The target is an RNA polymerase sigma factor of the sigma-70 family, from Alicyclobacillus.

Target sequence: MDDNEQTALNAWQAGDSTGAEFLLQKYEKLVWKLANKYRHTSLEDAVQEARYALLVAAKAYRSTGGASLLTYLYRSIHGHLRNIMRREWKHEAHCQPRSTEEWLFHWTIDPSAEQTTERFLLRHDMEQWIHNARLSPREKEAMRAVFEDQSLQDLARQHGVSKETCKIWRKRAVQKLRKTYHL

Starting binder: SEKVKKIIEKMKKILKEALNSEKPKTLKEVKEKLNEEIFKNGGLTIEDFEVLEFATFYFLMKYLVLKEIKQ

All structures and outcomes here are computed predictions, and none has been tested by experiment.

Round 1 makes Phe49Ile and Phe57Asn in the binder's third helix. Phe49 rests on the target's Leu70, Thr71 and Tyr74, and Phe57 on its Trp103, Trp107, Met126 and Phe147. With these changes, predicted binding goes up, and both are kept. Ile49 still reaches Leu70 and Tyr74, and Asn57 still meets Trp107 and Phe147. Neither ring seems essential, though the reduced contacts do not explain the gain.

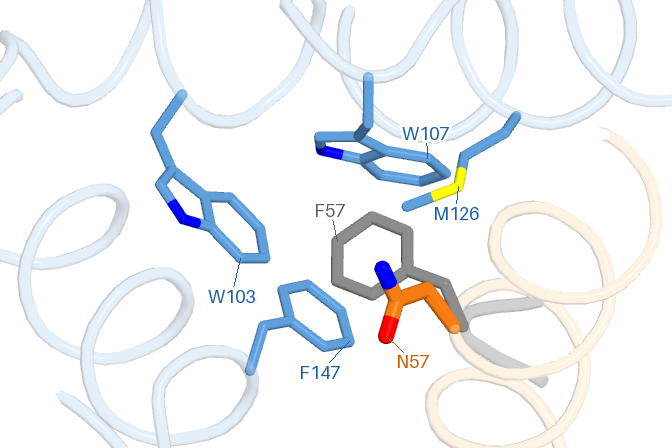
Phe57Asn near Trp103, Trp107, Met126 and Phe147, with the old side chain gray, the new one orange and target residues blue. In every panel, a dashed line is a polar contact in that particular model; the text counts only contacts that most of the models share.

Round 2 makes Met61Phe in the same helix, where methionine touches the target's Met126, Trp129, Ile130, Phe147 and Leu177. The variant shows a predicted gain in affinity and becomes the best design so far. The binder shifts, and Phe61 lies against Trp129, Met143, Val146, Phe147 and Leu177. A rigid ring probably fills this hydrophobic patch better than a flexible chain.

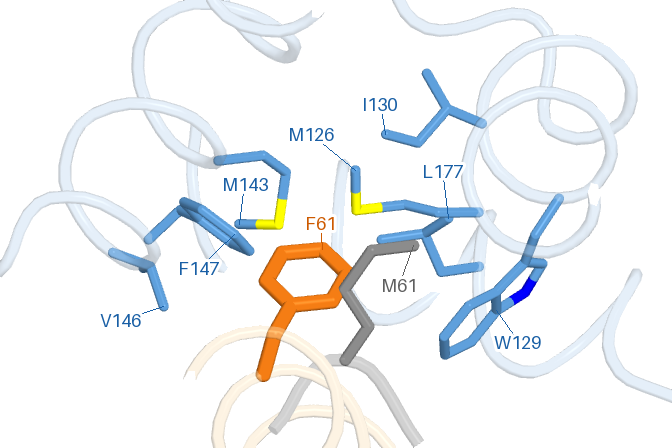
Met61Phe among the target's Trp129, Met143, Val146, Phe147 and Leu177.

Round 3 makes Asp48Lys, at a third-helix position with no lasting target contact. Modelled binding deteriorates, and the change is dropped. Lys48 only grazes the target's Gln115, while the binder's Lys62 loses a salt bridge to Asp125. Local contacts offer little explanation, but added positive charge may be unwelcome on a helix facing several lysines and arginines.

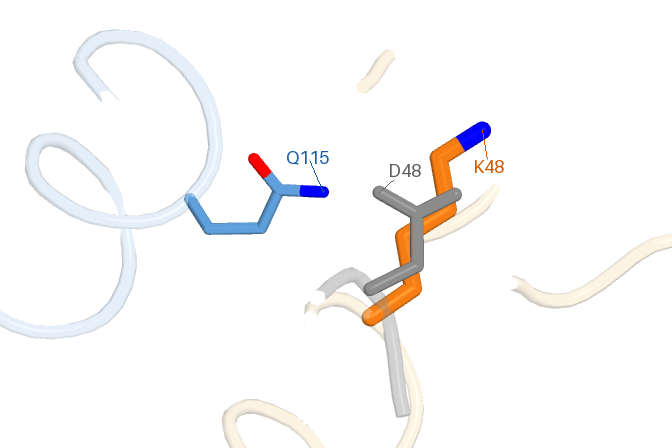
Asp48Lys beside the target's Gln115.

Round 4 combines Lys5Arg in the first helix with Glu50Lys in the third. Lys5 leans on the target's Glu118, while Glu50 touches Tyr74 and pairs with Lys33. Predicted binding goes down, so neither stays. Arg5 keeps its contact, and Lys50 turns to the target's Asp110 and Ala113. Losing the Lys33 salt bridge is a plausible cause, although the changes are not separated.

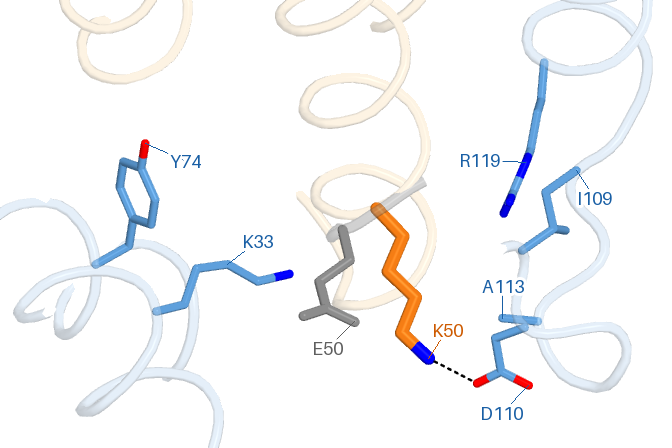
Glu50Lys with the target's Lys33, Tyr74, Asp110 and Ala113.

Round 5 makes Phe39Asp in the second helix, replacing a ring that lies on the target's Ala67, Thr71 and Arg75. The result is a computed gain in affinity, and it is carried forward. Asp39 sits against Gly66 and Ala67 and forms a salt bridge with Arg75. This basic spot apparently prefers a complementary charge to a hydrophobic cover.

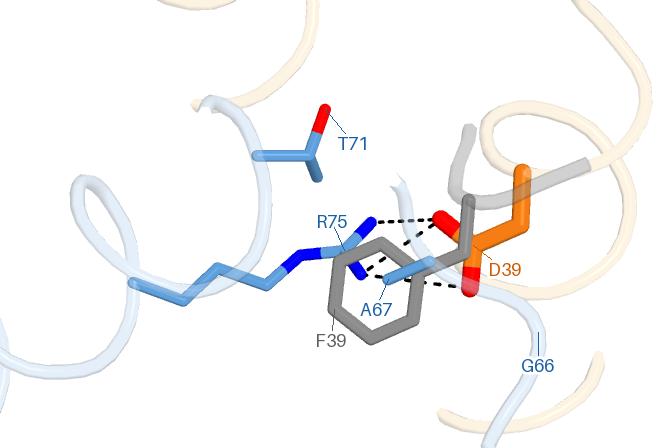
Phe39Asp near the target's Gly66, Ala67, Thr71 and Arg75.

Round 6 makes Val51Ala and Leu66Glu in the third helix. Val51 touches the target's Glu118 and Arg119, and Leu66 its Tyr181. Predicted binding remains comparable, and the pair is set aside. Both new residues merely brush the target, but the binder's Phe54 gains contact with Arg119, which may compensate.

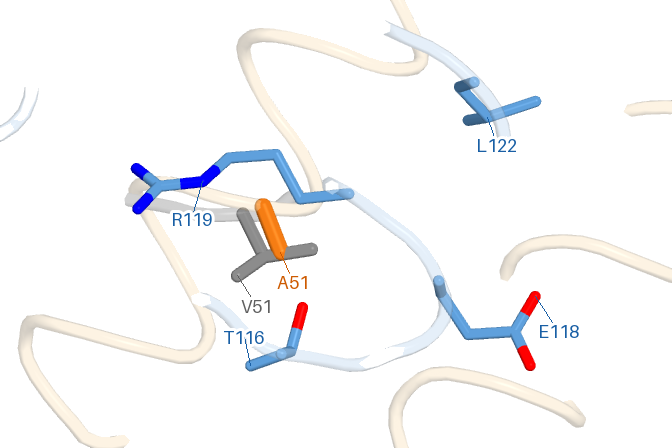
Val51Ala near the target's Thr116, Glu118 and Arg119.

Round 7 brings Asn57Asp and Lys62Ile. Asn57 touches the target's Phe147, while Lys62 lies on Trp129 and Tyr181 and pairs with Asp125. Predicted binding goes up, and both join the best design so far. Asp57 keeps Phe147 and adds a salt bridge to Arg82. Ile62 gives up the charge pair but retains its aromatic neighbors, which plausibly suit a nonpolar side chain. Either change could be responsible.

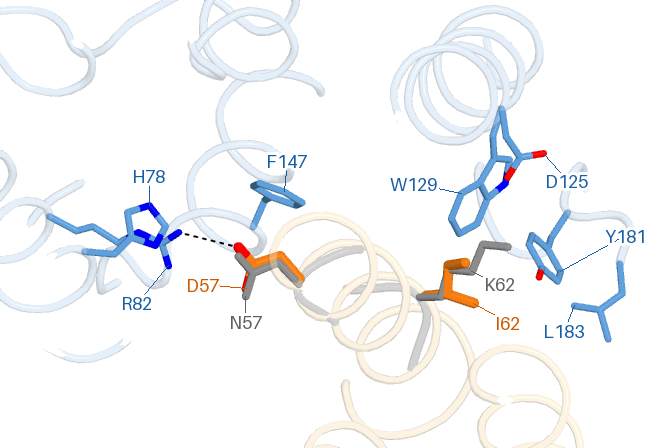
Asn57Asp and Lys62Ile with the target's Arg82, Asp125, Trp129, Phe147 and Tyr181.

Round 8 makes Glu53Asp in the third helix and Lys70Asn in the binder's tail. Glu53 touches the target's Tyr74 and pairs with Arg75, whereas Lys70 has no stable partner. There is no clear change in modelled affinity, and neither is adopted. The shorter Asp53 trades the salt bridge for a hydrogen bond to His78, perhaps an even exchange. Asn70 scarcely reaches the target's Arg178.

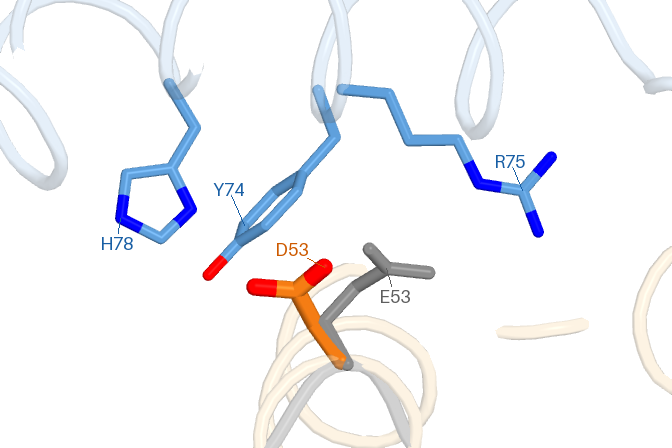
Glu53Asp beside the target's Tyr74, Arg75 and His78.

Round 9 makes Tyr58Phe and Val65Trp in the third helix. Tyr58 packs against the target's Asp125, Met126 and Trp129, hydrogen bonding to Asp125 and the Met126 backbone. Val65 nestles among Trp129, Val174 and Leu177. Predicted binding deteriorates sharply, and both are discarded. Phe58 lacks the hydroxyl for those bonds, Trp65 reaches toward the target's Trp103 and Leu104, and the binder's Phe61 loses Trp129. The bulky tryptophan may force a poorer arrangement, though the missing hydroxyl could also matter.

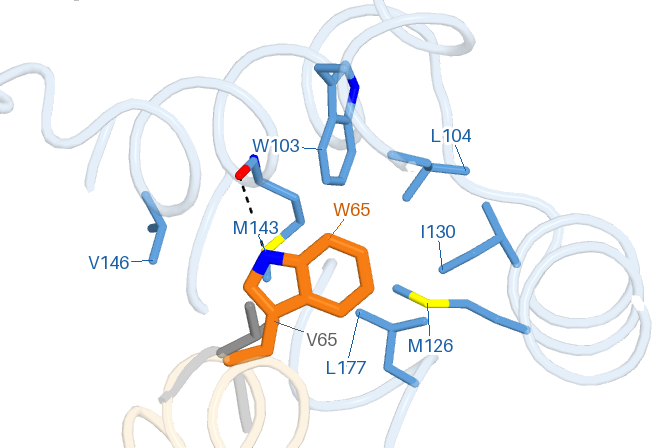
Val65Trp near the target's Trp103, Leu104, Ile130 and Leu177, with the old binder laid onto the new pose.

Round 10 makes Glu47Asp in the third helix, where glutamate touches the target's Gln115 and sits near the like-charged Asp110. Predicted binding stays put, and Glu47 remains. Asp47 pairs with the target's Lys33, but the binder's Glu53 loses contact with Arg75, so the effects may cancel.

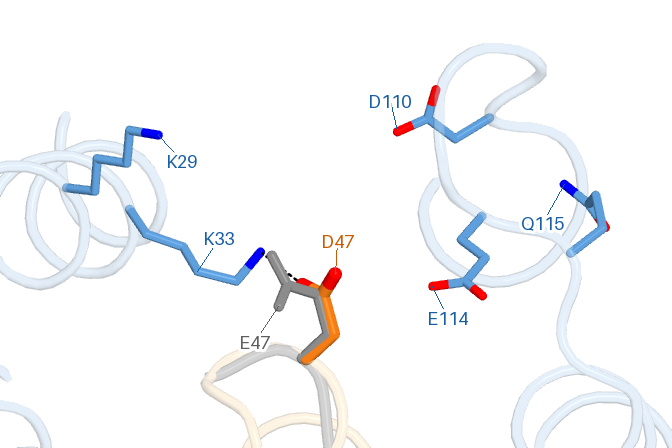
Glu47Asp with the target's Lys33, Asp110 and Gln115.

Round 11 combines Glu47Asp with Lys70Asn, again replacing the acid near the target's Asp110 and the unengaged tail lysine. Computed affinity is essentially unchanged, and neither is kept. Asp47 once more finds Lys33, while Asn70 has no lasting partner. An extra salt bridge evidently need not improve a design.

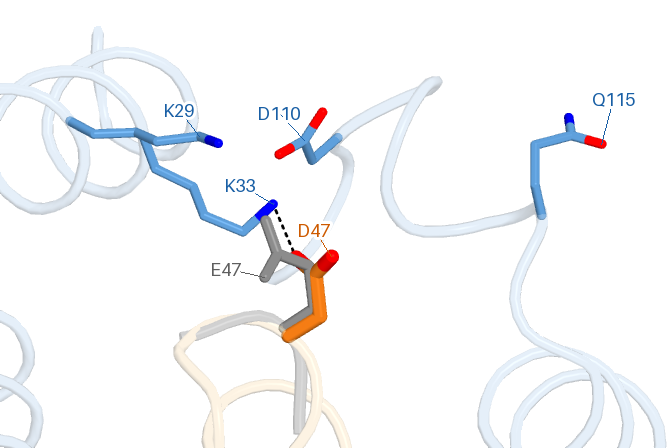
Glu47Asp near the target's Lys29, Lys33 and Asp110.

Round 12 makes Ile46Tyr and Glu47Ile. Ile46 lies on the target's Leu30, Lys33 and Leu70, and Glu47 on its Gln115. Modelled binding remains comparable, so the best design so far stands. Tyr46 keeps Lys33 and Leu70 but loses Leu30, and Ile47 touches Glu114. This end of the helix appears tolerant.

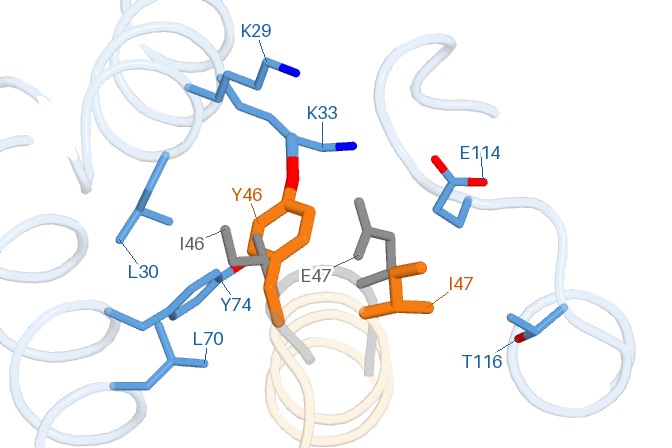
Ile46Tyr and Glu47Ile with the target's Leu30, Lys33, Leu70 and Glu114.

Round 13 joins Glu47Asp, Val51Ala and Glu53Asp. The two glutamates touch the target's Gln115 and its Tyr74 and Arg75, respectively, while Val51 now meets Trp107, Gln115, Glu118 and Arg119. Predicted binding holds level, and none is retained. Asp47 pairs with Lys33, Asp53 bonds to His78, and Ala51 makes only glancing contact. Changes that looked neutral in earlier rounds seem to stay neutral together.

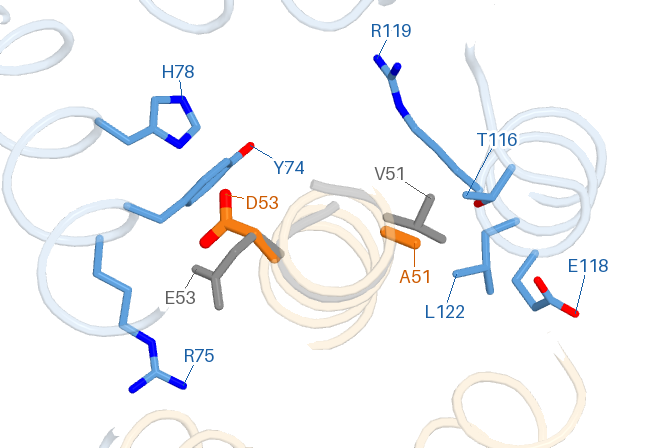
Val51Ala and Glu53Asp near the target's Tyr74, Arg75, His78 and Arg119.

Round 14 makes Ile38Phe in the second helix and Leu64Ile in the third. Ile38 skims the target's Arg75, and Leu64 rests on its Val146. The variant shows no real change in predicted affinity and is left behind. Phe38 covers Thr71 and Arg75, and Ile64 keeps Val146, but the binder's Ile69 loses that valine, perhaps offsetting the added packing.

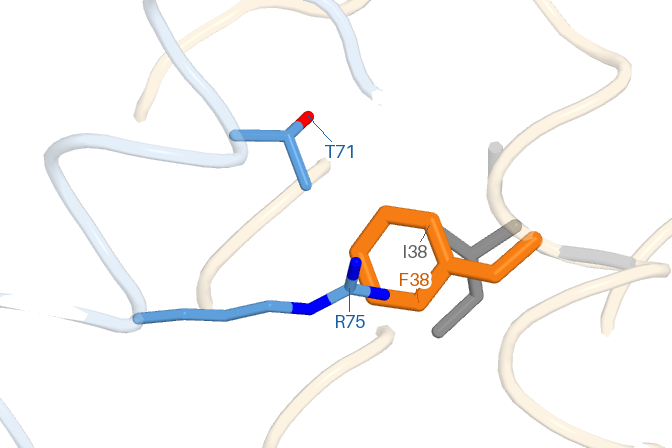
Ile38Phe beside the target's Thr71 and Arg75.

Round 15 makes Asp48Glu, Phe54Leu and Leu64Lys in the third helix. Asp48 now hydrogen bonds to the target's Gln115, Phe54 touches Trp107, Leu122 and Phe147, and Leu64 lies on Val146. Predicted binding improves, and all three are kept. Glu48 has no regular partner, and Leu54 moves to Arg119, while the binder's Tyr58 leaves Asp125 for Leu122 and Phe147. Lys64 still packs against Val146, bonds to its backbone and pairs with Asp149. Lysine's greasy stem and charged tip seem well matched here, but the credit cannot be divided.

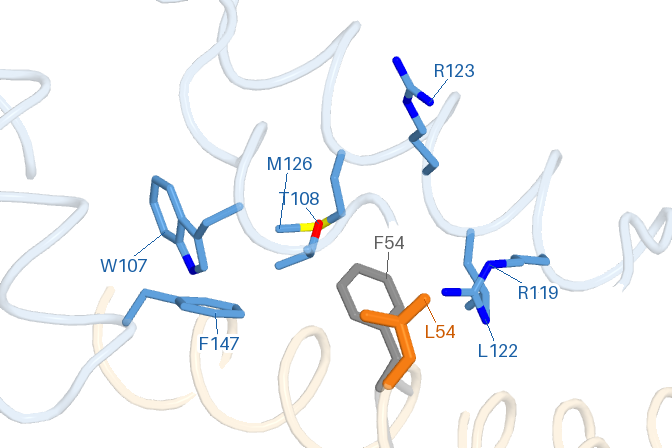
Phe54Leu with the target's Trp107, Arg119, Leu122 and Phe147.

Round 16 makes Glu47Thr and Val65Asn. Glu47 now pairs with the target's Lys29, and Val65 sits among Trp129, Val174 and Leu177. Predicted binding goes down, and both are dropped. Thr47 hydrogen bonds to Glu114, while Asn65 keeps Leu177 but loses Trp129 and Val174. Since position 47 has tolerated other changes, a polar amide in the hydrophobic site is the likelier cause, though the lost salt bridge may contribute.

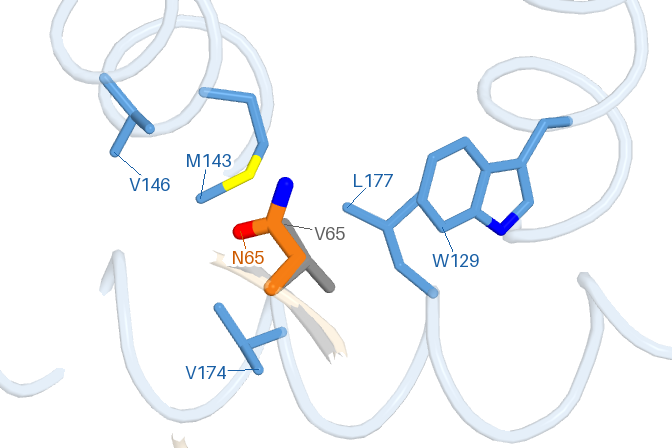
Val65Asn among the target's Trp129, Val174 and Leu177.

Round 17 makes Phe59Trp, at a third-helix position touching the target's Leu122. Modelled affinity is about the same, and Phe59 stays. Tryptophan meets only the same leucine, so its extra surface probably goes unused.

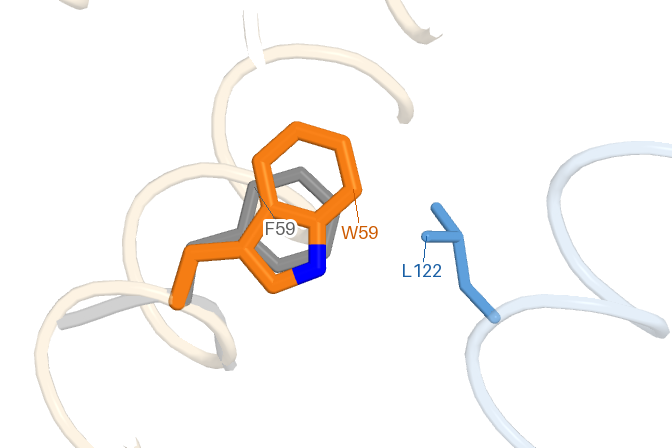
Phe59Trp beside the target's Leu122.

The best design overall comes from round 15 and is predicted to bind far better than the starting binder, with a confidently modelled interface. It carries Phe39Asp, Asp48Glu, Phe49Ile, Phe54Leu, Phe57Asp, Met61Phe, Lys62Ile and Leu64Lys.

Final binder: SEKVKKIIEKMKKILKEALNSEKPKTLKEVKEKLNEEIDKNGGLTIEEIEVLELATDYFLFIYKVLKEIKQ

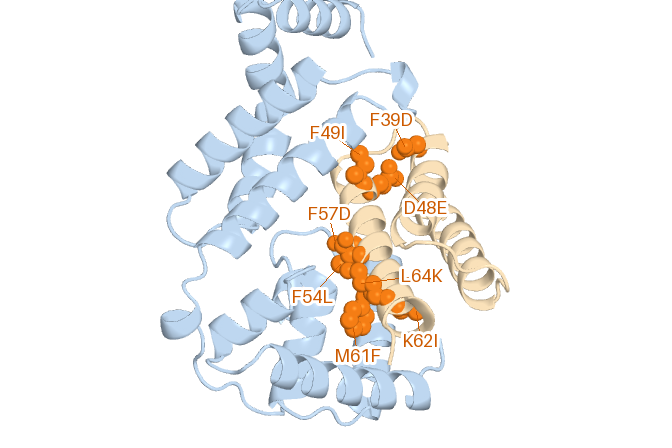
The final complex, with the target pale blue, the binder pale orange and side chains that differ from the start as orange spheres.

The predictions favor a third helix with a hydrophobic anchor and well-placed charges. The anchor uses tyrosine at binder position 58, phenylalanine at 61, and compact branched residues at 62 and 65, against the target's Met126, Trp129, Val146, Phe147 and Leu177. Isoleucines at 46 and 49 cover the target's Leu70, and leucine suffices at 54. Acids at binder positions 39 and 53 meet the target's Arg75, one at 50 meets Lys33 and Arg119, and one at 57 meets Arg82. Lysine at 64 suits the target's Val146 and Asp149.

The predictions argue against lysine at binder position 48 and, less certainly because other changes came with them, against lysine at 50, phenylalanine at 58, and a bulky or polar residue at 65. Larger rings at 38, 46 and 59 bring no predicted benefit.